A leucine on a loop, with a second leucine and a phenylalanine on the neighbouring strands, marks this site on an OB-fold nucleic acid binding protein (tRNA/helicase-type) from Pseudomonadota.

The target sequence: MRAGARGAALAFACAIALAGCDYLPFGYTSIKEITEAPARFKGKEIKLKGKAEGATSLLGFRAFLLRDDTGEIMVVTTGELPASGASVALKGTVKSAMIIGGSSVGLRVEETKRLR

The starting design, an 86-residue minibinder: SYIEYVLRLPLQIMAEAGLIEEFRYILDNEDAIRRRLARDLRENGVTSEAEVRRLVDAFFAHARRNYRALRRQGGGGRAAAAQQQQ

That loop residue, target Leu59, meets binder helices 3 and 4, while helix 1 runs across target Met74, Phe61 and Arg108. All structures and changes in binding here come from computation, not measurement. Each trial mutates the parent sequence, meaning the best design so far, and is compared with it.

Briefly, what does D40N in helix 3 do to predicted binding?

Result: It impairs it greatly. Binder Asp40 rests against target Leu58 and hydrogen-bonds to the backbone of Leu59. With asparagine, no reliable bound structure emerges. A charged carboxylate may accept that hydrogen bond better than a neutral amide of similar shape.

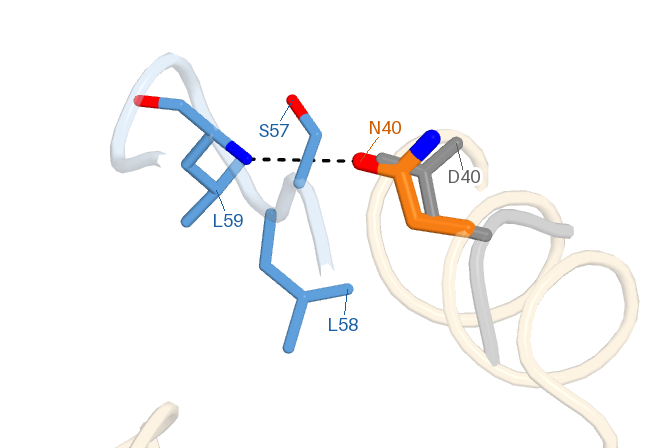
D40N beside target Ser57, Leu58 and Leu59, with the old side chain gray, the new one orange and target residues blue. In every panel, a dashed line is a polar contact in that particular model; a bond that most other predictions lack is treated as absent in the text.

Would V6F in helix 1 tighten or loosen the modelled grip on the target?

Result: Loosen it. Binder Val6 nestles among target Thr56, Leu58 and Phe61. The variant cannot be placed with confidence, perhaps because an aromatic ring is too large for that space.

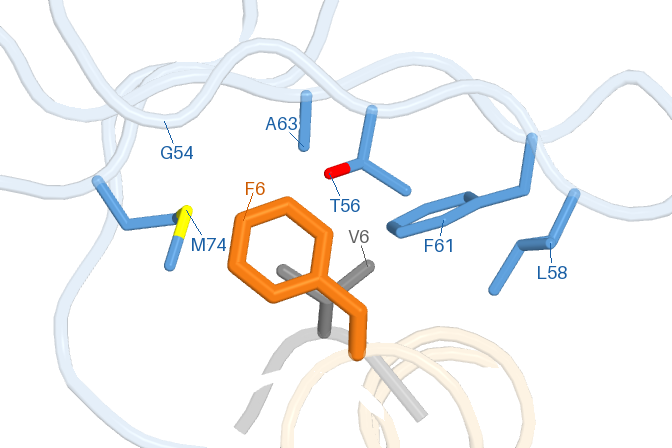
V6F among target Thr56, Leu58, Phe61 and Met74.

If I33L/F59Q were built, would it be expected to outbind the parent sequence?

Result: Probably not; it would fall short. Binder Ile33 in helix 3 and Phe59 in helix 4 both touch target Leu59, and the variant's placement is uncertain. Polar glutamine may cover a leucine poorly, but the two mutations cannot be judged separately.

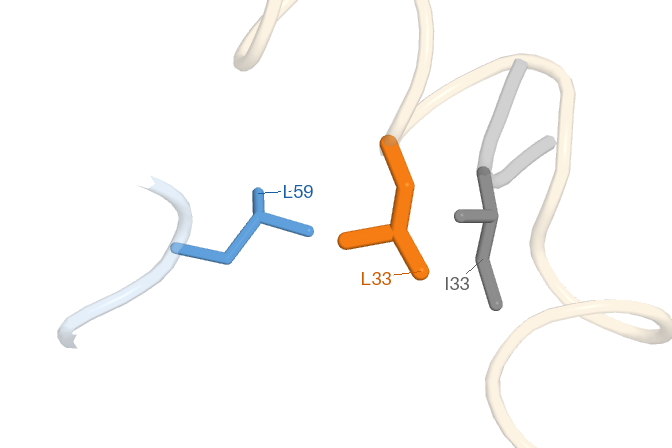
I33L next to target Leu59.

True or false: P10A/E16S in helix 1 would boost predicted affinity?

Result: True, by a wide margin, and the variant becomes the parent sequence. Binder Ala10 keeps the proline's contact with target Phe61. Ser16 still touches target Ala97 but lacks the salt bridge to Arg108, and binder Val6 leaves target Thr56 and Leu58. These losses do not explain a gain. Removing a proline may steady the helix, though this trial isolates neither mutation.

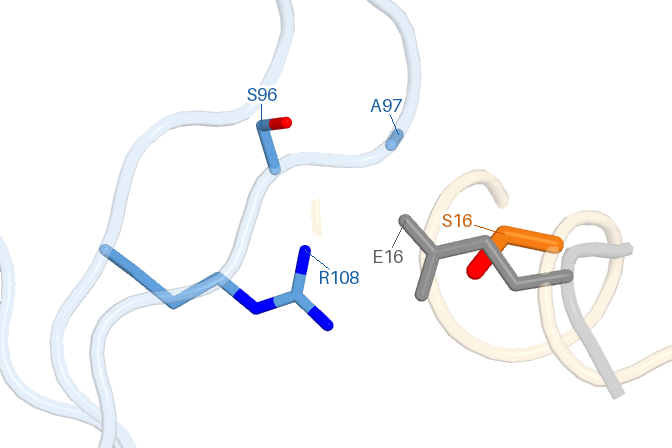
E16S near target Ser96, Ala97 and Arg108.

In short, how does Y2E affect computed binding?

Result: It impairs it severely. Binder Tyr2, at the start of helix 1, hydrogen-bonds to the backbone of target Gly54 and lies against Gly54, Leu65 and Met74. The glutamate variant yields no dependable complex, plausibly because a shorter, charged side chain cannot replace a ring on this nonpolar patch.

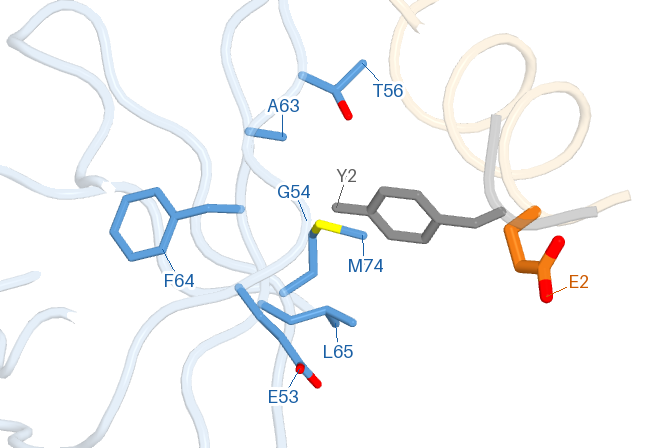
Y2E, laid onto the earlier design's pose, near target Gly54, Leu65 and Met74.

Is L7I in helix 1 predicted to tighten or loosen the hold?

Result: Tighten it, and the mutation is carried forward. Binder Leu7 sits against target Leu58, which isoleucine only grazes. Binder Val6 regains target Thr56, while binder Ile33 eases away from target Leu59. The helices may settle differently, but the contacts offer no clear explanation.

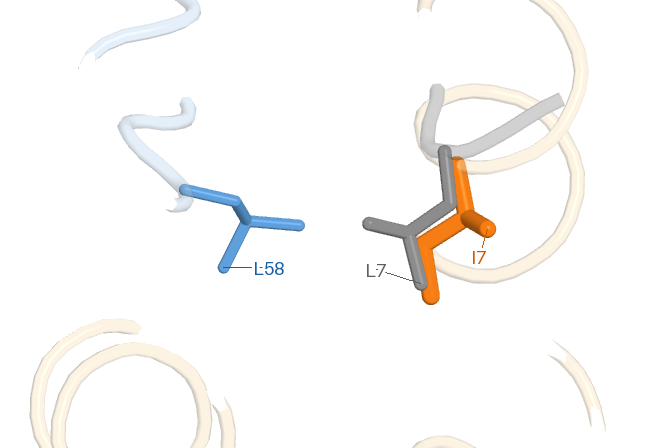
L7I beside target Leu58.

Would an S16E variant be expected to bind better than the parent sequence?

Result: Most likely, yes, so glutamate returns to the parent sequence. Binder Glu16 keeps the contact with target Ala97 and restores the salt bridge to Arg108, and binder Gln12 now meets Ala97 too. The charge pair probably helps, which suggests that P10A drives the earlier joint gain.

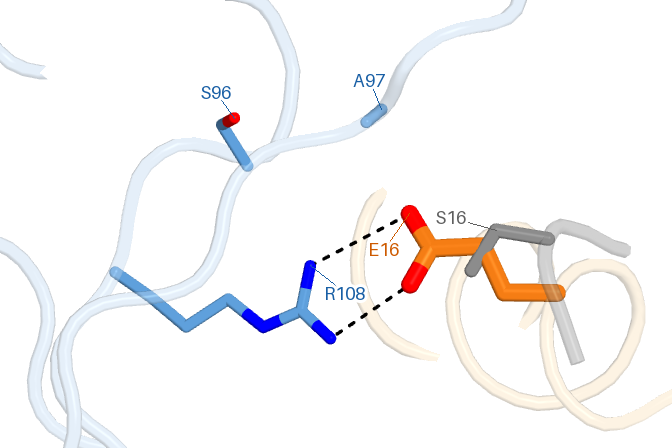
S16E near target Ser96, Ala97 and Arg108.

True or false: L9W in helix 1 would raise computed affinity?

Result: False; it drops sharply. Binder Leu9 fits among target Phe61, Met74 and Gly106. Tryptophan adds target Leu107 and Arg108 but loses Phe61. Binder Tyr2 also trades target Met74 for Leu65, and binder Gln12 leaves target Ala97, as though the bulky ring displaces the helix.

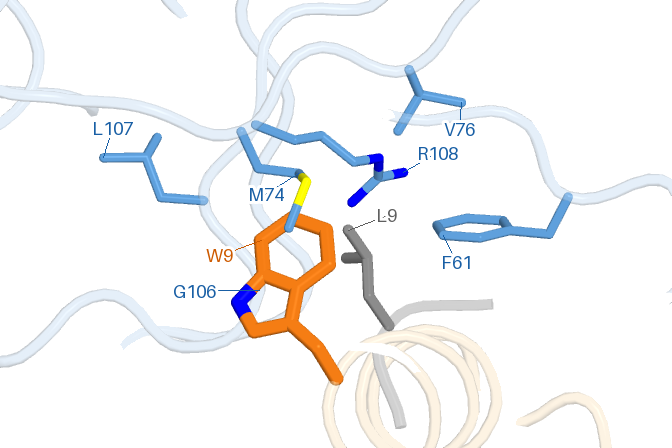
L9W among target Phe61, Met74, Gly106, Leu107 and Arg108.

Briefly, what does L9R mean for predicted binding?

Result: It impairs it greatly. Arginine keeps target Met74 and Gly106 and adds a hydrogen bond to the Gly106 backbone, but it too loses Phe61, and binder Tyr2 leaves Met74. One hydrogen bond apparently cannot repay lost packing and a charge in nonpolar surroundings.

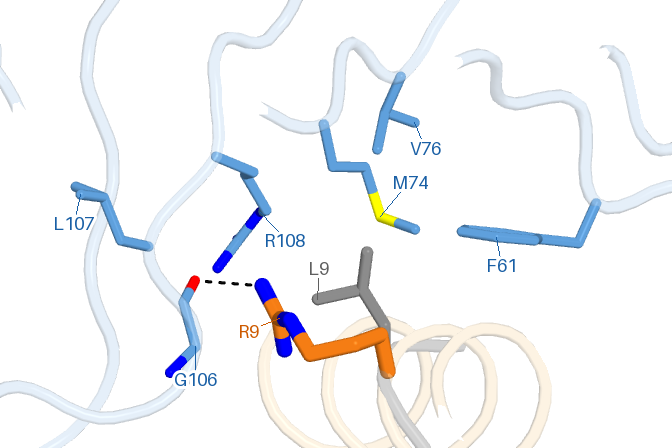
L9R among target Phe61, Met74 and Gly106.

Would R8Q/A10V in helix 1 tighten or loosen the modelled grip?

Result: Loosen it considerably. Binder Arg8 only brushes target Val105, and Gln8 has no lasting contact. Binder Val10 touches target Phe61 as alanine does. The contacts explain little; valine's poor fit to helices or the lost charge could each contribute.

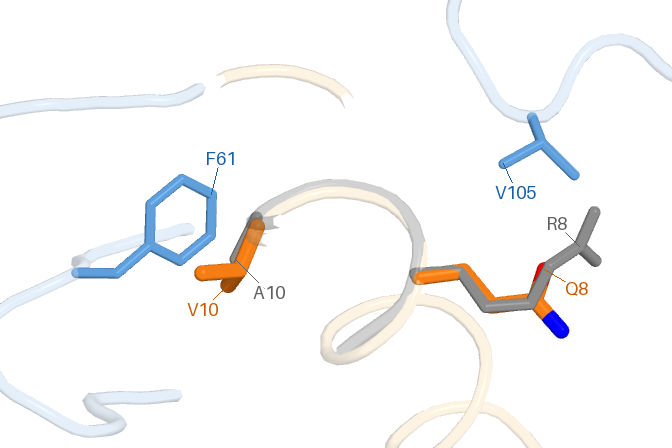
R8Q/A10V with target Phe61 and Val105.

If E16W were made, should we expect it to outbind the parent sequence?

Result: Probably not; it would fall far short. Tryptophan lies against target Met98, giving up both Ala97 and the salt bridge to Arg108. Binder Gln12 also loses Ala97, while binder Tyr2 picks up target Leu65. The new nonpolar contacts seem a poor exchange for the charge pair.

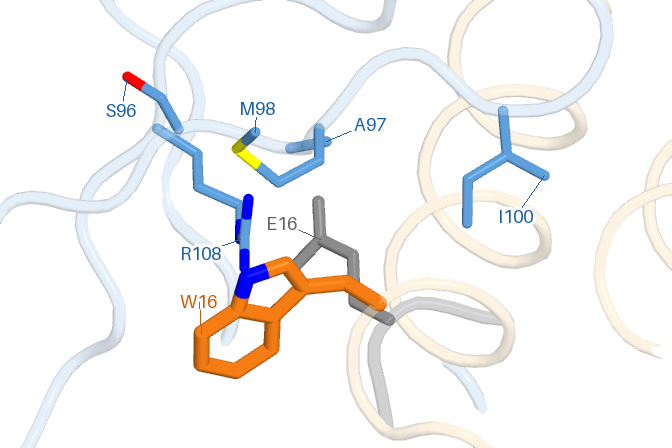
E16W near target Ala97, Met98 and Arg108.

True or false: D40T would increase predicted affinity?

Result: False; it falls steeply. Threonine still touches target Leu58 but makes no hydrogen bond to the Leu59 backbone. Binder Leu37 and Leu41 both lose Leu58, and binder Val6 loses target Thr56. Together with D40N, this suggests that aspartate anchors helix 3 to the loop and positions its neighbours.

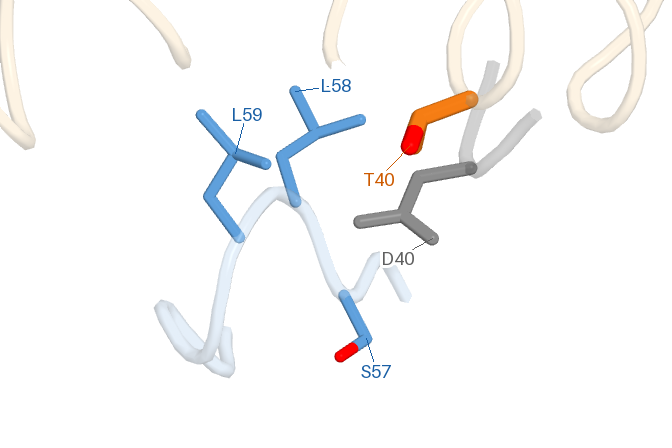
D40T beside target Ser57, Leu58 and Leu59.

In brief, how does L37I in helix 3 affect modelled binding?

Result: It impairs it. Binder Leu37 spans target Leu58 and Leu59, whereas isoleucine reaches only Leu59, perhaps because it branches closer to the backbone. Binder Glu16 also comes near target Glu110, where like charges may repel.

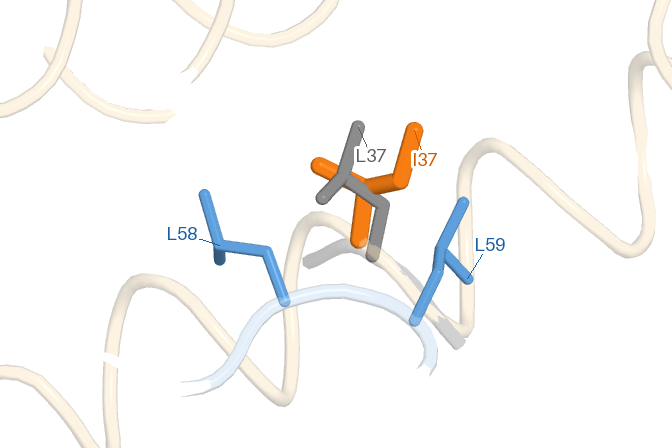
L37I with target Leu58 and Leu59.

Would I33T in helix 3 tighten or loosen the predicted hold?

Result: Neither, likely, so the parent sequence keeps isoleucine. Both side chains merely skim target Leu59, which may explain the tolerance. Elsewhere, binder Gln12 and Glu16 shift from target Ala97 to Met98, with Gln12 hydrogen-bonding to its backbone.

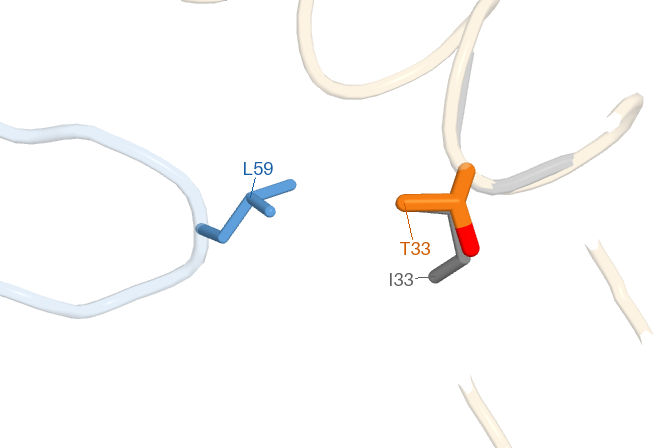
I33T next to target Leu59.

Assuming E16D were built, would it beat the parent sequence in predicted binding?

Result: Probably not; it would fall short. Aspartate keeps the negative charge and the contact with target Ala97, but the salt bridge to Arg108 disappears. One carbon shorter than glutamate, it presumably cannot reach.

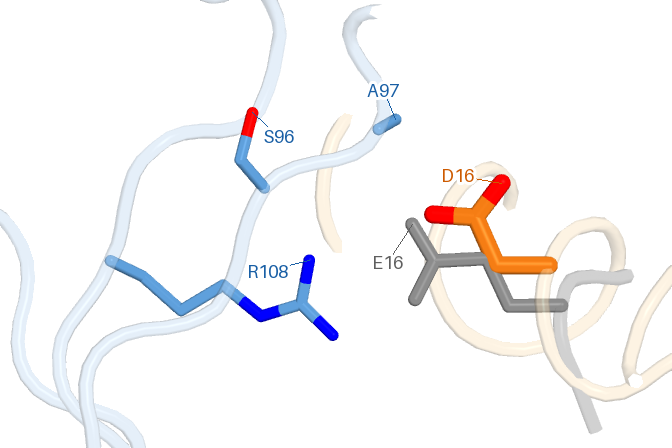
E16D near target Ser96, Ala97 and Arg108.

True or false: A10L would boost computed affinity?

Result: False; it stays about level, and alanine is retained. Leucine likewise touches target Phe61, while binder Gln12 loses target Ala97. There appears to be room for a larger side chain, so bulk alone is unlikely to explain the R8Q/A10V outcome.

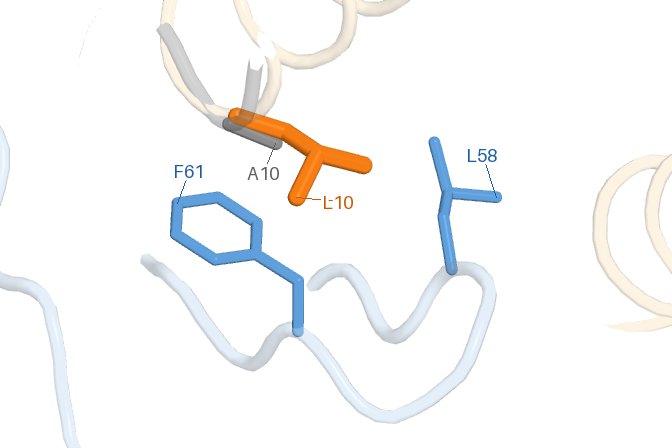
A10L with target Leu58 and Phe61.

Briefly, what does E16L do to predicted binding?

Result: It impairs it greatly. Leucine keeps the contact with target Ala97, and binder Tyr2 gains target Leu65, but an uncharged side chain cannot pair with target Arg108. Every replacement tried for binder Glu16 lacks that salt bridge, making its loss the likely common cause.

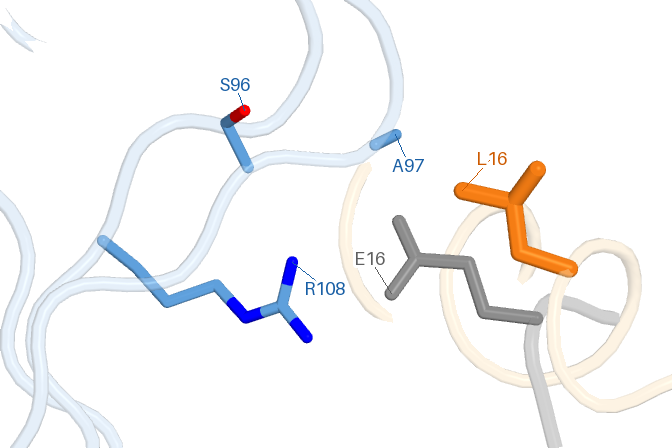
E16L near target Ser96, Ala97 and Arg108.

The best design overall carries L7I/P10A, with position 16 back at its original glutamate. It is predicted to bind far better than the starting design, and its interface is modelled with confidence.

Its sequence: SYIEYVIRLALQIMAEAGLIEEFRYILDNEDAIRRRLARDLRENGVTSEAEVRRLVDAFFAHARRNYRALRRQGGGGRAAAAQQQQ

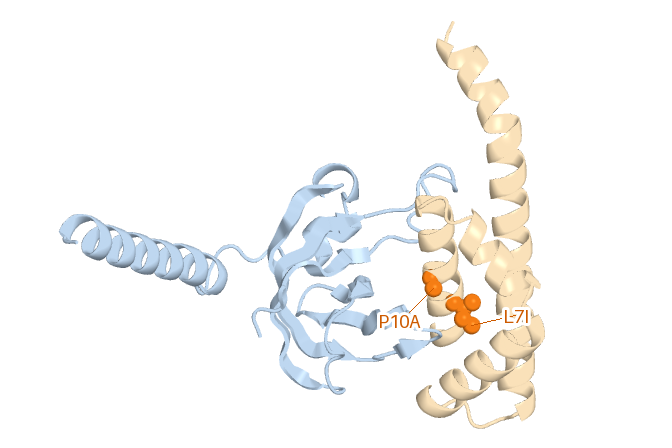
The whole final complex, with the target pale blue, the binder pale orange and the L7I/P10A side chains as orange spheres.

What does this target want from a binder?

Along binder helix 1, the predictions favor Tyr2 against target Gly54 and Met74, a compact Val6 by target Thr56 and Phe61, and a medium, nonpolar Leu9 between target Phe61 and Met74. They prefer isoleucine to leucine at binder position 7 and a helix-friendly alanine or leucine at 10. At 16 they favor glutamate, which has both the charge and the length to pair with target Arg108.

On binder helix 3, they favor Asp40 bonded to the backbone of target Leu59, and Leu37 covering both target leucines, while position 33 tolerates threonine. They argue against large rings at binder positions 6 and 9, charges at 2 and 9, probably proline at 10, and even close substitutes for Glu16, Leu37 or Asp40.